A nanobody against an archaeal DUF192 domain-containing protein

The nanobody covers a largely hydrophobic surface of this target, made of helical segments, part of a strand and several loops rich in aromatic side chains. All structures and binding outcomes here are predictions, and none has been measured.

Target sequence: MLNFIRKRLKYSSGIVEIGDIKLKAIIADSFIKKAIGLMYRDEISEDECMLFTFSHPSMLGIWMKGMKFPIDILWLDSSKRIVTLMESLPPCRSVFCKTYYPERESMYVVELRSGFIKKNTVTKLTKIKIEEPKKRR

Starting nanobody: QVQLQESGGGLVQPGGSLRLSCAASGSDISLSAVGWYRQAPGKQREPVAISLLFGITEYAEPVKGRFTISRDNAQNKVYLQMNSLKPEDTAVYYCWLRYYVYGSESWGQGTQVTVSS

Modelled complex:
């Protein structure tokens, strides 16, 4: 059921630059896309990330429910500065799962293949650029 | 604010049944994971059952096959049907809700279930 629904969703693509590295971003900009996230996927490549976009700053809680692989996470504020980063969050197969929160309010979440932060020496000072597709007019 | 109100607890004999209800207000449960925890005297609160999007349900091992979680999104209610009750099921049962998009959680006040001969 969930894989069928996930495959019918149409994701926009964008670019997230983390320091000097450009990643193809799968954009989660609707309720269903955000609720599913990377749940039940088998993997994410080194060249991809999932970008969650929000309309207002808030304490964006993330859980690893239904995940099949570990991830690295960046929370970004409205100016796209890194608020909090976490490495190698483990999948959760329990009935209830821990929710991870940033240190302060955020407007974007970037989910990355585990190990990305360490391999590329990502810190809170690393510059982030986000290129979202334009709406047609 | 989200408010959760449990009902349906009480005293029941071993082997008996109870149905717990949880009425939610201030949030649309169709946008949330909903579930039940329980806490026995002197123990930590533990998971019982969860209802996720798309009709997915999960249960803690001690209650599998005996308990059934369900929800009515139109009435904004969550239920726990508890069958074949054992003294070990004696606890305060808490309704729980987590909004998917922001991950915010809410808890009910709890309802006492006592299984005793």
């Amino acid at each position: 059921m969930l894989n069928f629904i996930r495959k019918r969703l149409k994701y926009s693509s964008g670019i997230v630059e983390i320091g000097d590295i450009k990643l193809k971003a799968i954009i989660a900009d609707s309720f269903i896309k955000k609720a599913i996230g990377l749940m039940y996927r088998d993997e994410i490549s080194e060249d991809e990330c999932m970008l969650f976009t929000f309309s207002h700053p808030s304490m964006l809680g993330i859980w690893m429910k239904g995940m099949k692989f570990p991830i690295d996470i960046l929370w970004l504020d409205s100016s796209k500065r890194i608020v909090t980063l976490m490495e190698s969050l483990p999948p959760c197969r329990s009935v209830f799962c821990k929710t991870y929160y940033p240190e302060r309010e955020s407007m974007y979440v970037v989910e990355l293949r585990s190990g990305f932060i360490k391999k590329n020496t990502v810190t809170k000072l690393t510059k982030i650029k986000i290129e979202e597709p334009k709406k047609r007019r | 604010q989200v408010q959760l109100q449990e009902s349906g607890g009480g005293l029941v004999q071993p082997g008996g049944s109870l149905r717990l209800s949880c009425a939610a207000s201030g949030s649309d449960i169709s946008l949330s994971a909903v579930g039940w925890y329980r806490q026995a005297p002197g123990k930590q609160r533990e998971p019982v059952a969860i209802s996720l999007l798309f009709g997915i349900t999960e249960y803690a091992e001690p209650v599998k096959g005996r308990f059934t979680i369900s929800r009515d999104n139109a009435q904004n209610k969550v239920y726990l049907q508890m069958n074949s009750l054992k003294p070990e099921d004696t606890a305060v049962y808490y309704c729980w809700l987590r909004y998917y998009v922001y991950g915010s959680e809410s808890w009910g006040q709890g309802t006492q279930v006592t299984v005793s001969s």

Numbering runs sequentially along each chain, without an antibody scheme. Each candidate mutates the baseline, the best binder so far, and target residues are always marked as such.

The first candidate changes leucine 31 to glutamate in CDR1 and isoleucine 56 to glutamate in CDR2. Leu31 rests on target Phe31, and Ile56 grazes target Tyr40. The mutant is predicted to hold the target more tightly and becomes the baseline. Glu31 keeps the Phe31 contact and Glu56 reaches target Leu2, while binder Ala33 slips off target Trp63. Neither glutamate forms a salt bridge, and their effects cannot be separated.

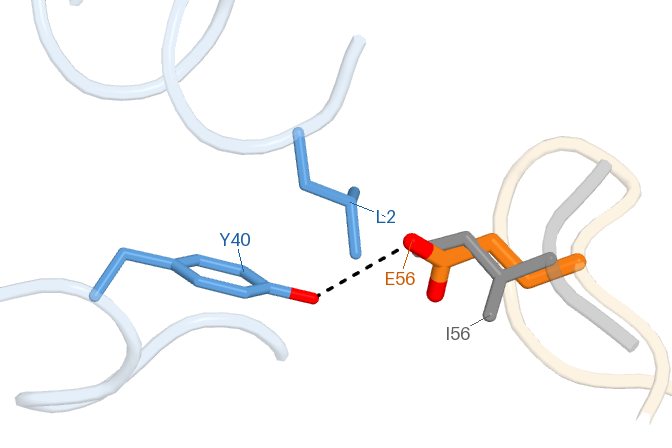
Isoleucine 56 to glutamate near target Leu2 and Tyr40, with the old side chain gray, the new one orange and target residues blue. The close-ups each come from a single predicted structure, whose polar contacts are dashed; some don't hold up in repeat predictions, and the text doesn't count them.

Next is glycine 103 to glutamine in CDR3, where the glycine backbone hydrogen-bonds to target Tyr101. The computed verdict is neutral, so the baseline stays. Gln103 lies against target Phe54 and Leu60 and pairs backbones with target Gly61. However, binder Arg98 loses its bond to target Thr99, and binder Val101 leaves target Phe31 and Phe54. Gains and losses may cancel.

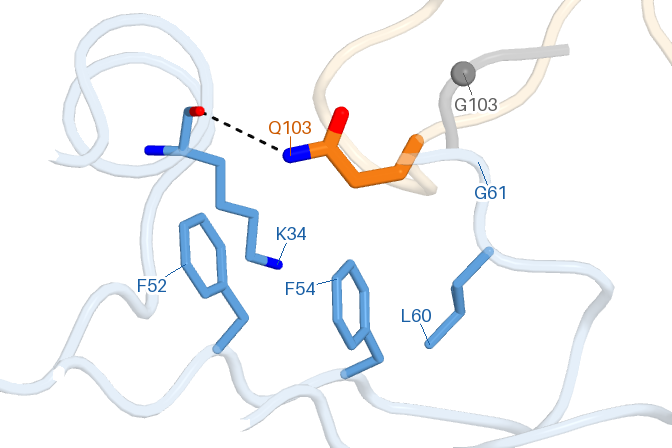
Glycine 103 to glutamine, with target Lys34, Phe52, Phe54, Leu60 and Gly61.

Tyrosine 102 to glycine removes a CDR3 ring that sits on target Phe54 and Leu60, at a residue whose backbone bonds to target Gly61. Honestly, the prediction looks like a wash, and the mutation is dropped. The ring contacts vanish, as does the bond from binder Glu105 to target Thr99, but the backbone pairing survives. The main chain may matter more here than the ring.

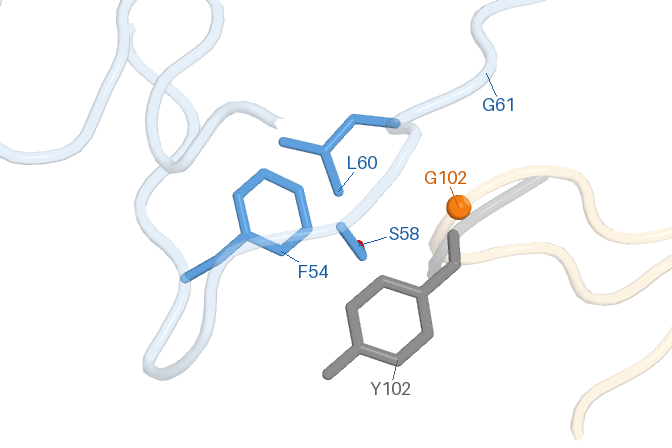
Tyrosine 102 to glycine, with target Phe54, Ser58, Leu60 and Gly61.

Tyrosine 99 to asparagine alters a CDR3 residue with no stable target contact. The model expects more avid binding, and Asn99 joins the baseline. It makes no stable contact either, so the interface does not explain the gain. An effect on loop shape is one possibility.

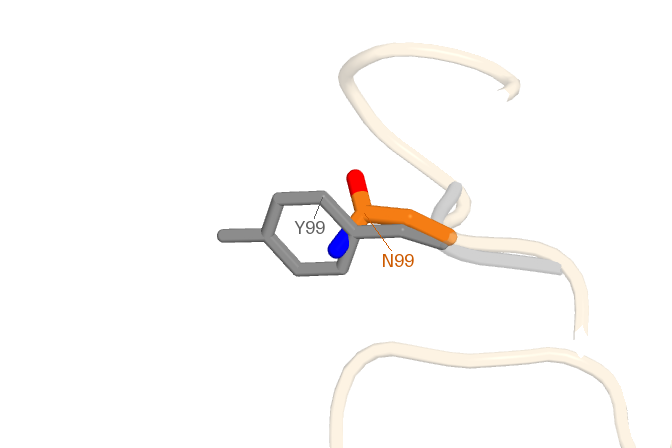
Tyrosine 99 to asparagine, with no target residue close enough to draw.

In CDR2, leucine 53 to asparagine comes with phenylalanine 54 to tyrosine. Leu53 touches target Phe31, and binder Phe54 nestles among target Met1, Leu2, Ile5 and Ile32. The pair disfavors modelled binding and is set aside. Asn53 finds no lasting partner, and Tyr54 loses Ile5. Added polarity probably suits this greasy patch poorly, though either mutation could be responsible.

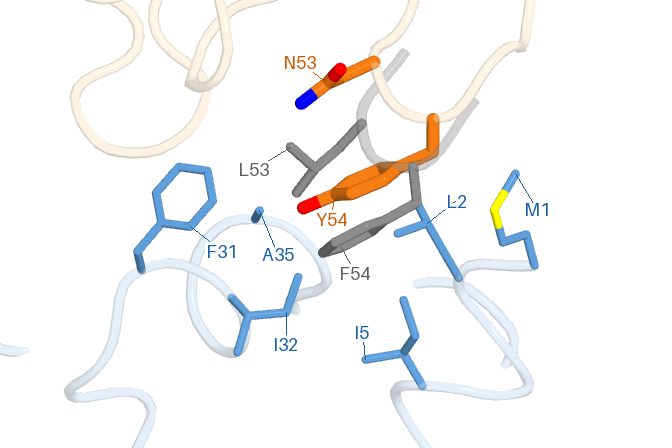
Phenylalanine 54 to tyrosine and leucine 53 to asparagine, with target Met1, Leu2, Ile5, Phe31, Ile32 and Ala35.

Another candidate takes glutamate 31 to tyrosine and tyrosine 100 to isoleucine in CDR3. Both old residues touch target Phe31, and Tyr100 also meets target Ala35. The predicted hold is about as tight as before, and the baseline stands. Tyr31 stays on Phe31, while Ile100 keeps only Ala35. Binder Ile50 and Leu52 pick up target Trp63, perhaps compensating.

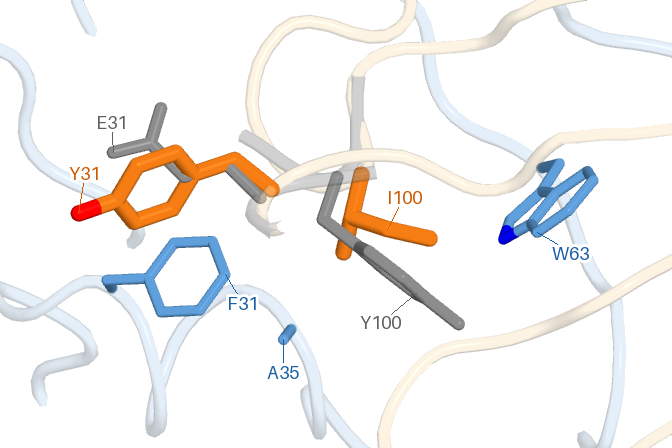
Tyrosine 100 to isoleucine and glutamate 31 to tyrosine, with target Phe31, Ala35 and Trp63.

Leucine 53 to lysine, tyrosine 59 to glutamine and valine 101 to leucine arrive together. Leu53 lies on target Phe31, Tyr59 in CDR2 brushes target Val95, and Val101 in CDR3 contacts target Phe31 and Phe54. The computed verdict is strongly unfavorable, and none is kept. These contacts all persist, and Leu101 adds target Lys34, so the drop has no obvious structural cause. A charge beside Phe31 or crowding at 101 might contribute.

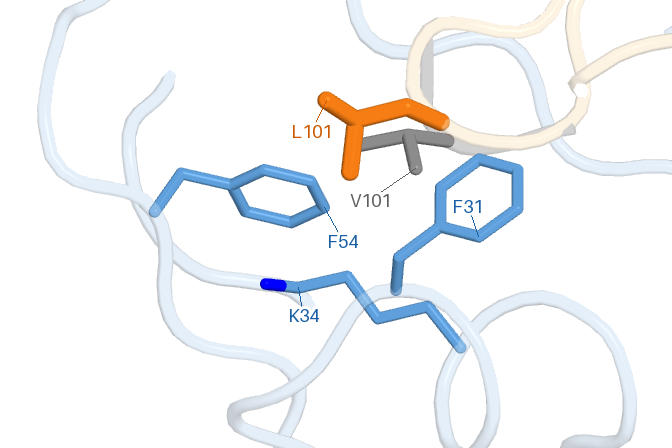
Valine 101 to leucine, with target Phe31, Lys34 and Phe54.

The next set is leucine 53 to glutamate, tyrosine 100 to histidine and tyrosine 102 to phenylalanine. Leu53 and Tyr100 share target Phe31, while Tyr102 covers target Phe54 and Leu60 and bonds to target Gly61. In the prediction this looks like a large step backward, and the baseline is unchanged. Glu53 only skims Phe31, His100 trades it for target Trp63, and Phe102 loses both close packing and the backbone bond. Loosening both patches at once plausibly explains the loss.

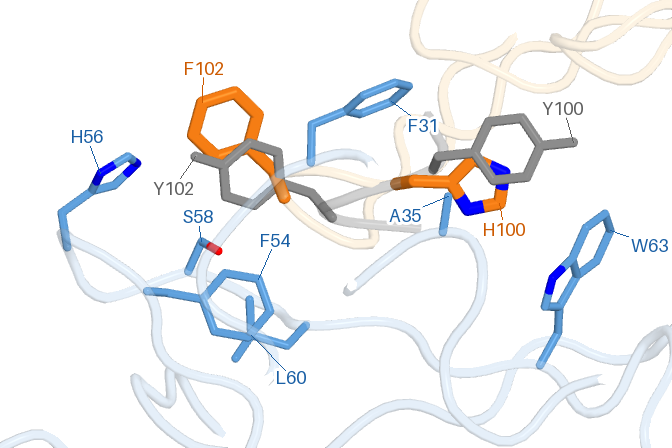
Tyrosine 102 to phenylalanine and tyrosine 100 to histidine, with target Phe31, Ala35, Phe54, His56, Ser58, Leu60 and Trp63.

Glutamate 31 to leucine and glutamate 56 to isoleucine restore the starting residues at positions touching target Phe31 and Leu2, respectively. The mutant is expected to bind much as the baseline does, so the glutamates stay. Both contacts remain. With Asn99 present, the earlier advantage of the glutamates is not evident, which argues against an essential role for their charge.

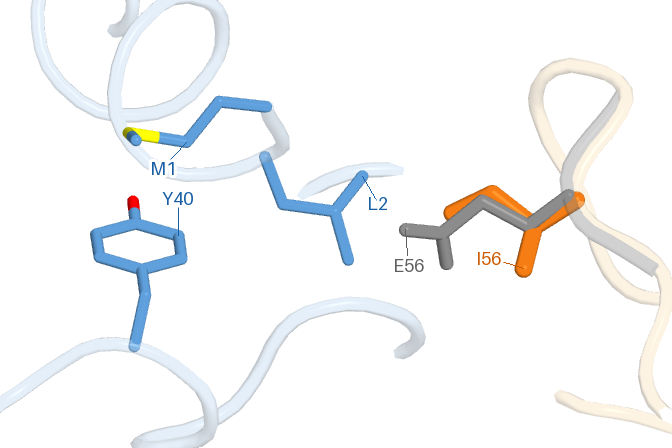
Glutamate 56 to isoleucine, with target Met1, Leu2 and Tyr40.

Phenylalanine 54 to leucine is combined with tyrosine 59 to aspartate and tyrosine 100 to leucine. The old residues respectively contact the target's N-terminal cluster and Ile32, graze its Val95, and lean on its Phe31 and Ala35. The modelled influence on binding is neutral, and nothing carries forward. Leu54 keeps the N-terminal cluster but loses Ile32, Asp59 still grazes Val95, and Leu100 makes only glancing contacts. Binder Leu52 and Leu53 gain target Trp63 and Leu2, respectively, which may offset the smaller side chains.

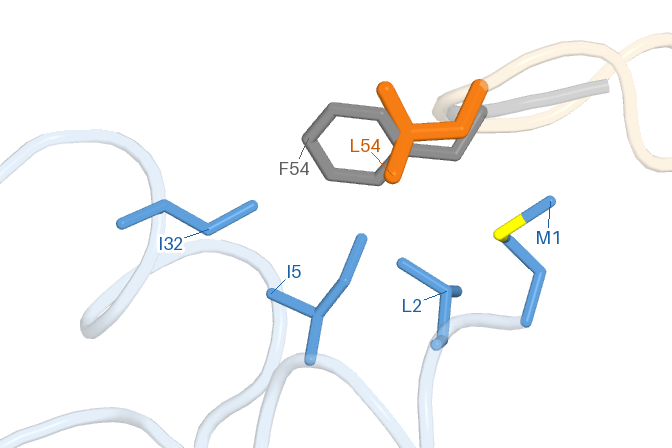
Phenylalanine 54 to leucine, with target Met1, Leu2, Ile5 and Ile32.

Glutamate 56 to isoleucine is now paired with serine 104 to glycine in CDR3. Glu56 touches target Leu2, and Ser104 lightly meets target Tyr101. The predicted grip is looser, and the pair is discarded. The contacts are unchanged and offer no explanation. Since Ile56 is tolerated alongside Leu31, suspicion leans toward Gly104 making the loop floppier, though it is not tested alone.

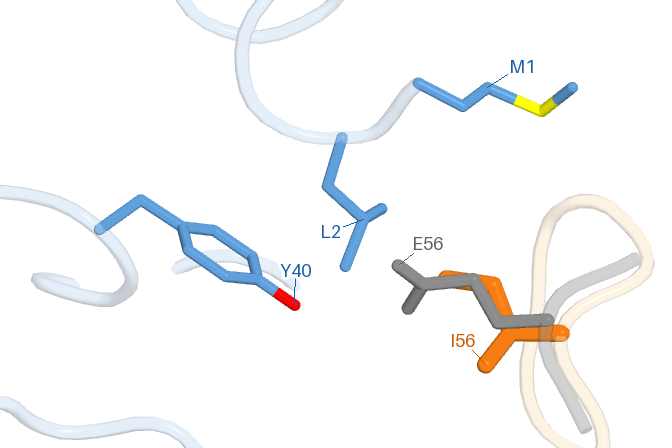
Glutamate 56 to isoleucine, with target Met1, Leu2 and Tyr40.

Isoleucine 50 to tyrosine enlarges a CDR2 residue resting on target Val95. The computed verdict is unfavorable, so Ile50 remains. Tyr50 keeps Val95 and adds target Lys65 and Phe96, yet the wider contact does not help. The ring may be too bulky beside the salt bridge between binder Glu58 and target Lys65.

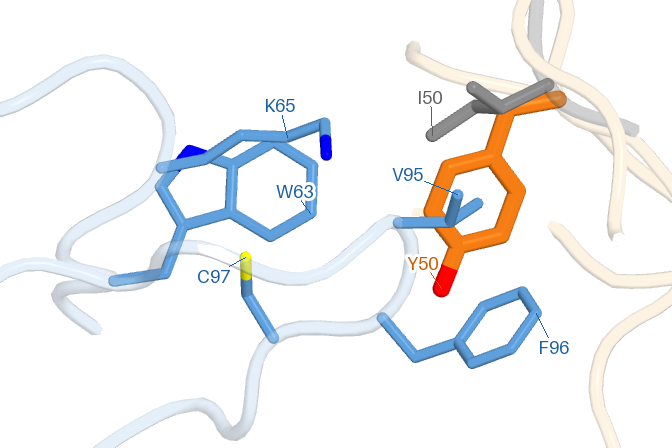
Isoleucine 50 to tyrosine, with target Trp63, Lys65, Val95, Phe96 and Cys97.

Serine 32 to asparagine in CDR1 accompanies tyrosine 100 to phenylalanine and serine 104 to tyrosine. Ser32 has no lasting contact, Tyr100 lies on target Phe31 and Ala35, and Ser104 brushes target Tyr101. This looks like an improvement in the prediction, and all three enter the baseline. Each position keeps its contact pattern. Elsewhere, binder Val101 gains target Lys34 and Ala35, and binder Leu52 gains target Trp63, while binder Leu53 leaves Phe31. Removing the hydroxyl at 100 may let CDR3 settle against the helix, but no single mutation can take the credit.

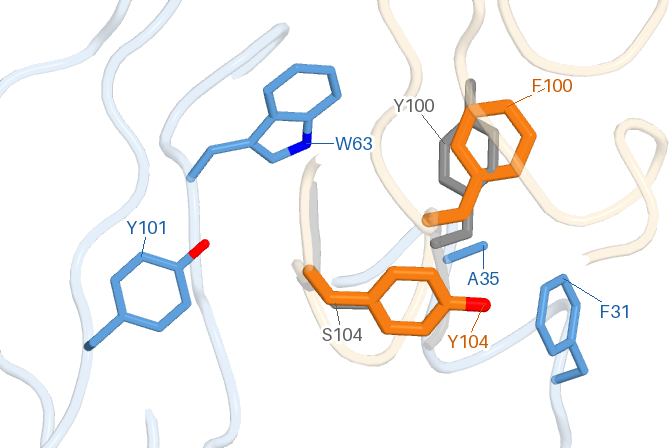
Tyrosine 100 to phenylalanine and serine 104 to tyrosine, with target Phe31, Ala35, Trp63 and Tyr101.

Glutamate 58 to tyrosine in CDR2 is tried with tyrosine 59 to phenylalanine and valine 101 to isoleucine. Glu58 forms the salt bridge to target Lys65 and touches target Val95, which Tyr59 also grazes. Val101 fits among target Phe31, Lys34, Ala35 and Phe54. The mutant is expected to bind far less avidly and is not kept. Tyr58 merely leans on Lys65 and leaves Val95, while the other two retain their contacts. The lost charge pair is the likeliest cause, although a larger residue at 101 again accompanies a steep drop.

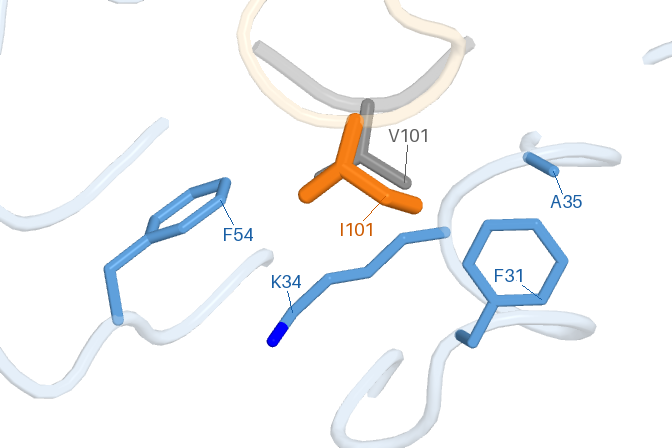
Valine 101 to isoleucine, with target Phe31, Lys34, Ala35 and Phe54.

Alanine 33 to asparagine in CDR1 comes with tryptophan 96 to threonine in CDR3. Ala33 skims target Trp63, and binder Trp96 presses against it. The pair strongly disfavors modelled binding, and the baseline stands. The prediction no longer places the nanobody reliably, so new contacts cannot be read. Losing the aromatic partner of Trp63 is a plausible cause, but Asn33 could also interfere.

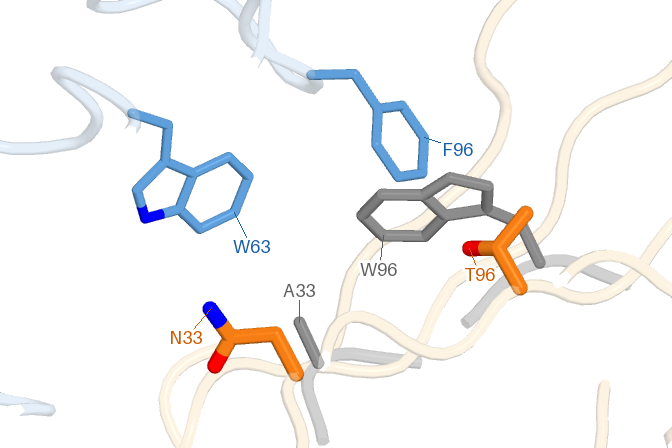
Alanine 33 to asparagine and tryptophan 96 to threonine, with target Trp63 and Phe96.

The best design carries Glu31, Asn32, Glu56, Asn99, Phe100 and Tyr104. Its predicted binding is far better than that of the starting nanobody, and its interface is modelled with confidence.

Final nanobody: QVQLQESGGGLVQPGGSLRLSCAASGSDISENAVGWYRQAPGKQREPVAISLLFGETEYAEPVKGRFTISRDNAQNKVYLQMNSLKPEDTAVYYCWLRNFVYGYESWGQGTQVTVSS

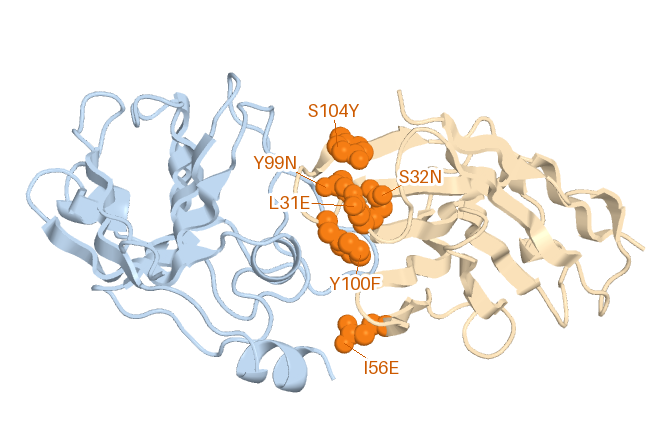
The final complex, with the target pale blue, the binder pale orange and side chains that differ from the start as orange spheres.

For this target, the predictions favor hydrophobic coverage supported by a few polar links. On the helical side, they favor binder Phe100 and a compact Val101 against target Phe31 and Ala35, with nonpolar residues at binder 53 and 54 near target Leu2. Around target Trp63, Val95 and Phe96, the preferred design keeps Trp96, Leu52, a modestly sized Ile50 and framework Tyr37 and Pro47.

The polar links to preserve run from binder Glu58 to target Lys65, from binder Arg98 and the backbone of 102 to target Gly61, and from binder Arg98 and Glu105 to target Thr99. Binder position 31 appears permissive, and the ring at 102 dispensable. Asparagine is favored over tyrosine at binder 99, despite making no stable contact.

The predictions argue most directly against tyrosine at binder 50. With less certainty, because these mutations come in groups, they also argue against polar residues at 53, larger ones at 101, glycine at 104, and giving up Glu58 or Trp96.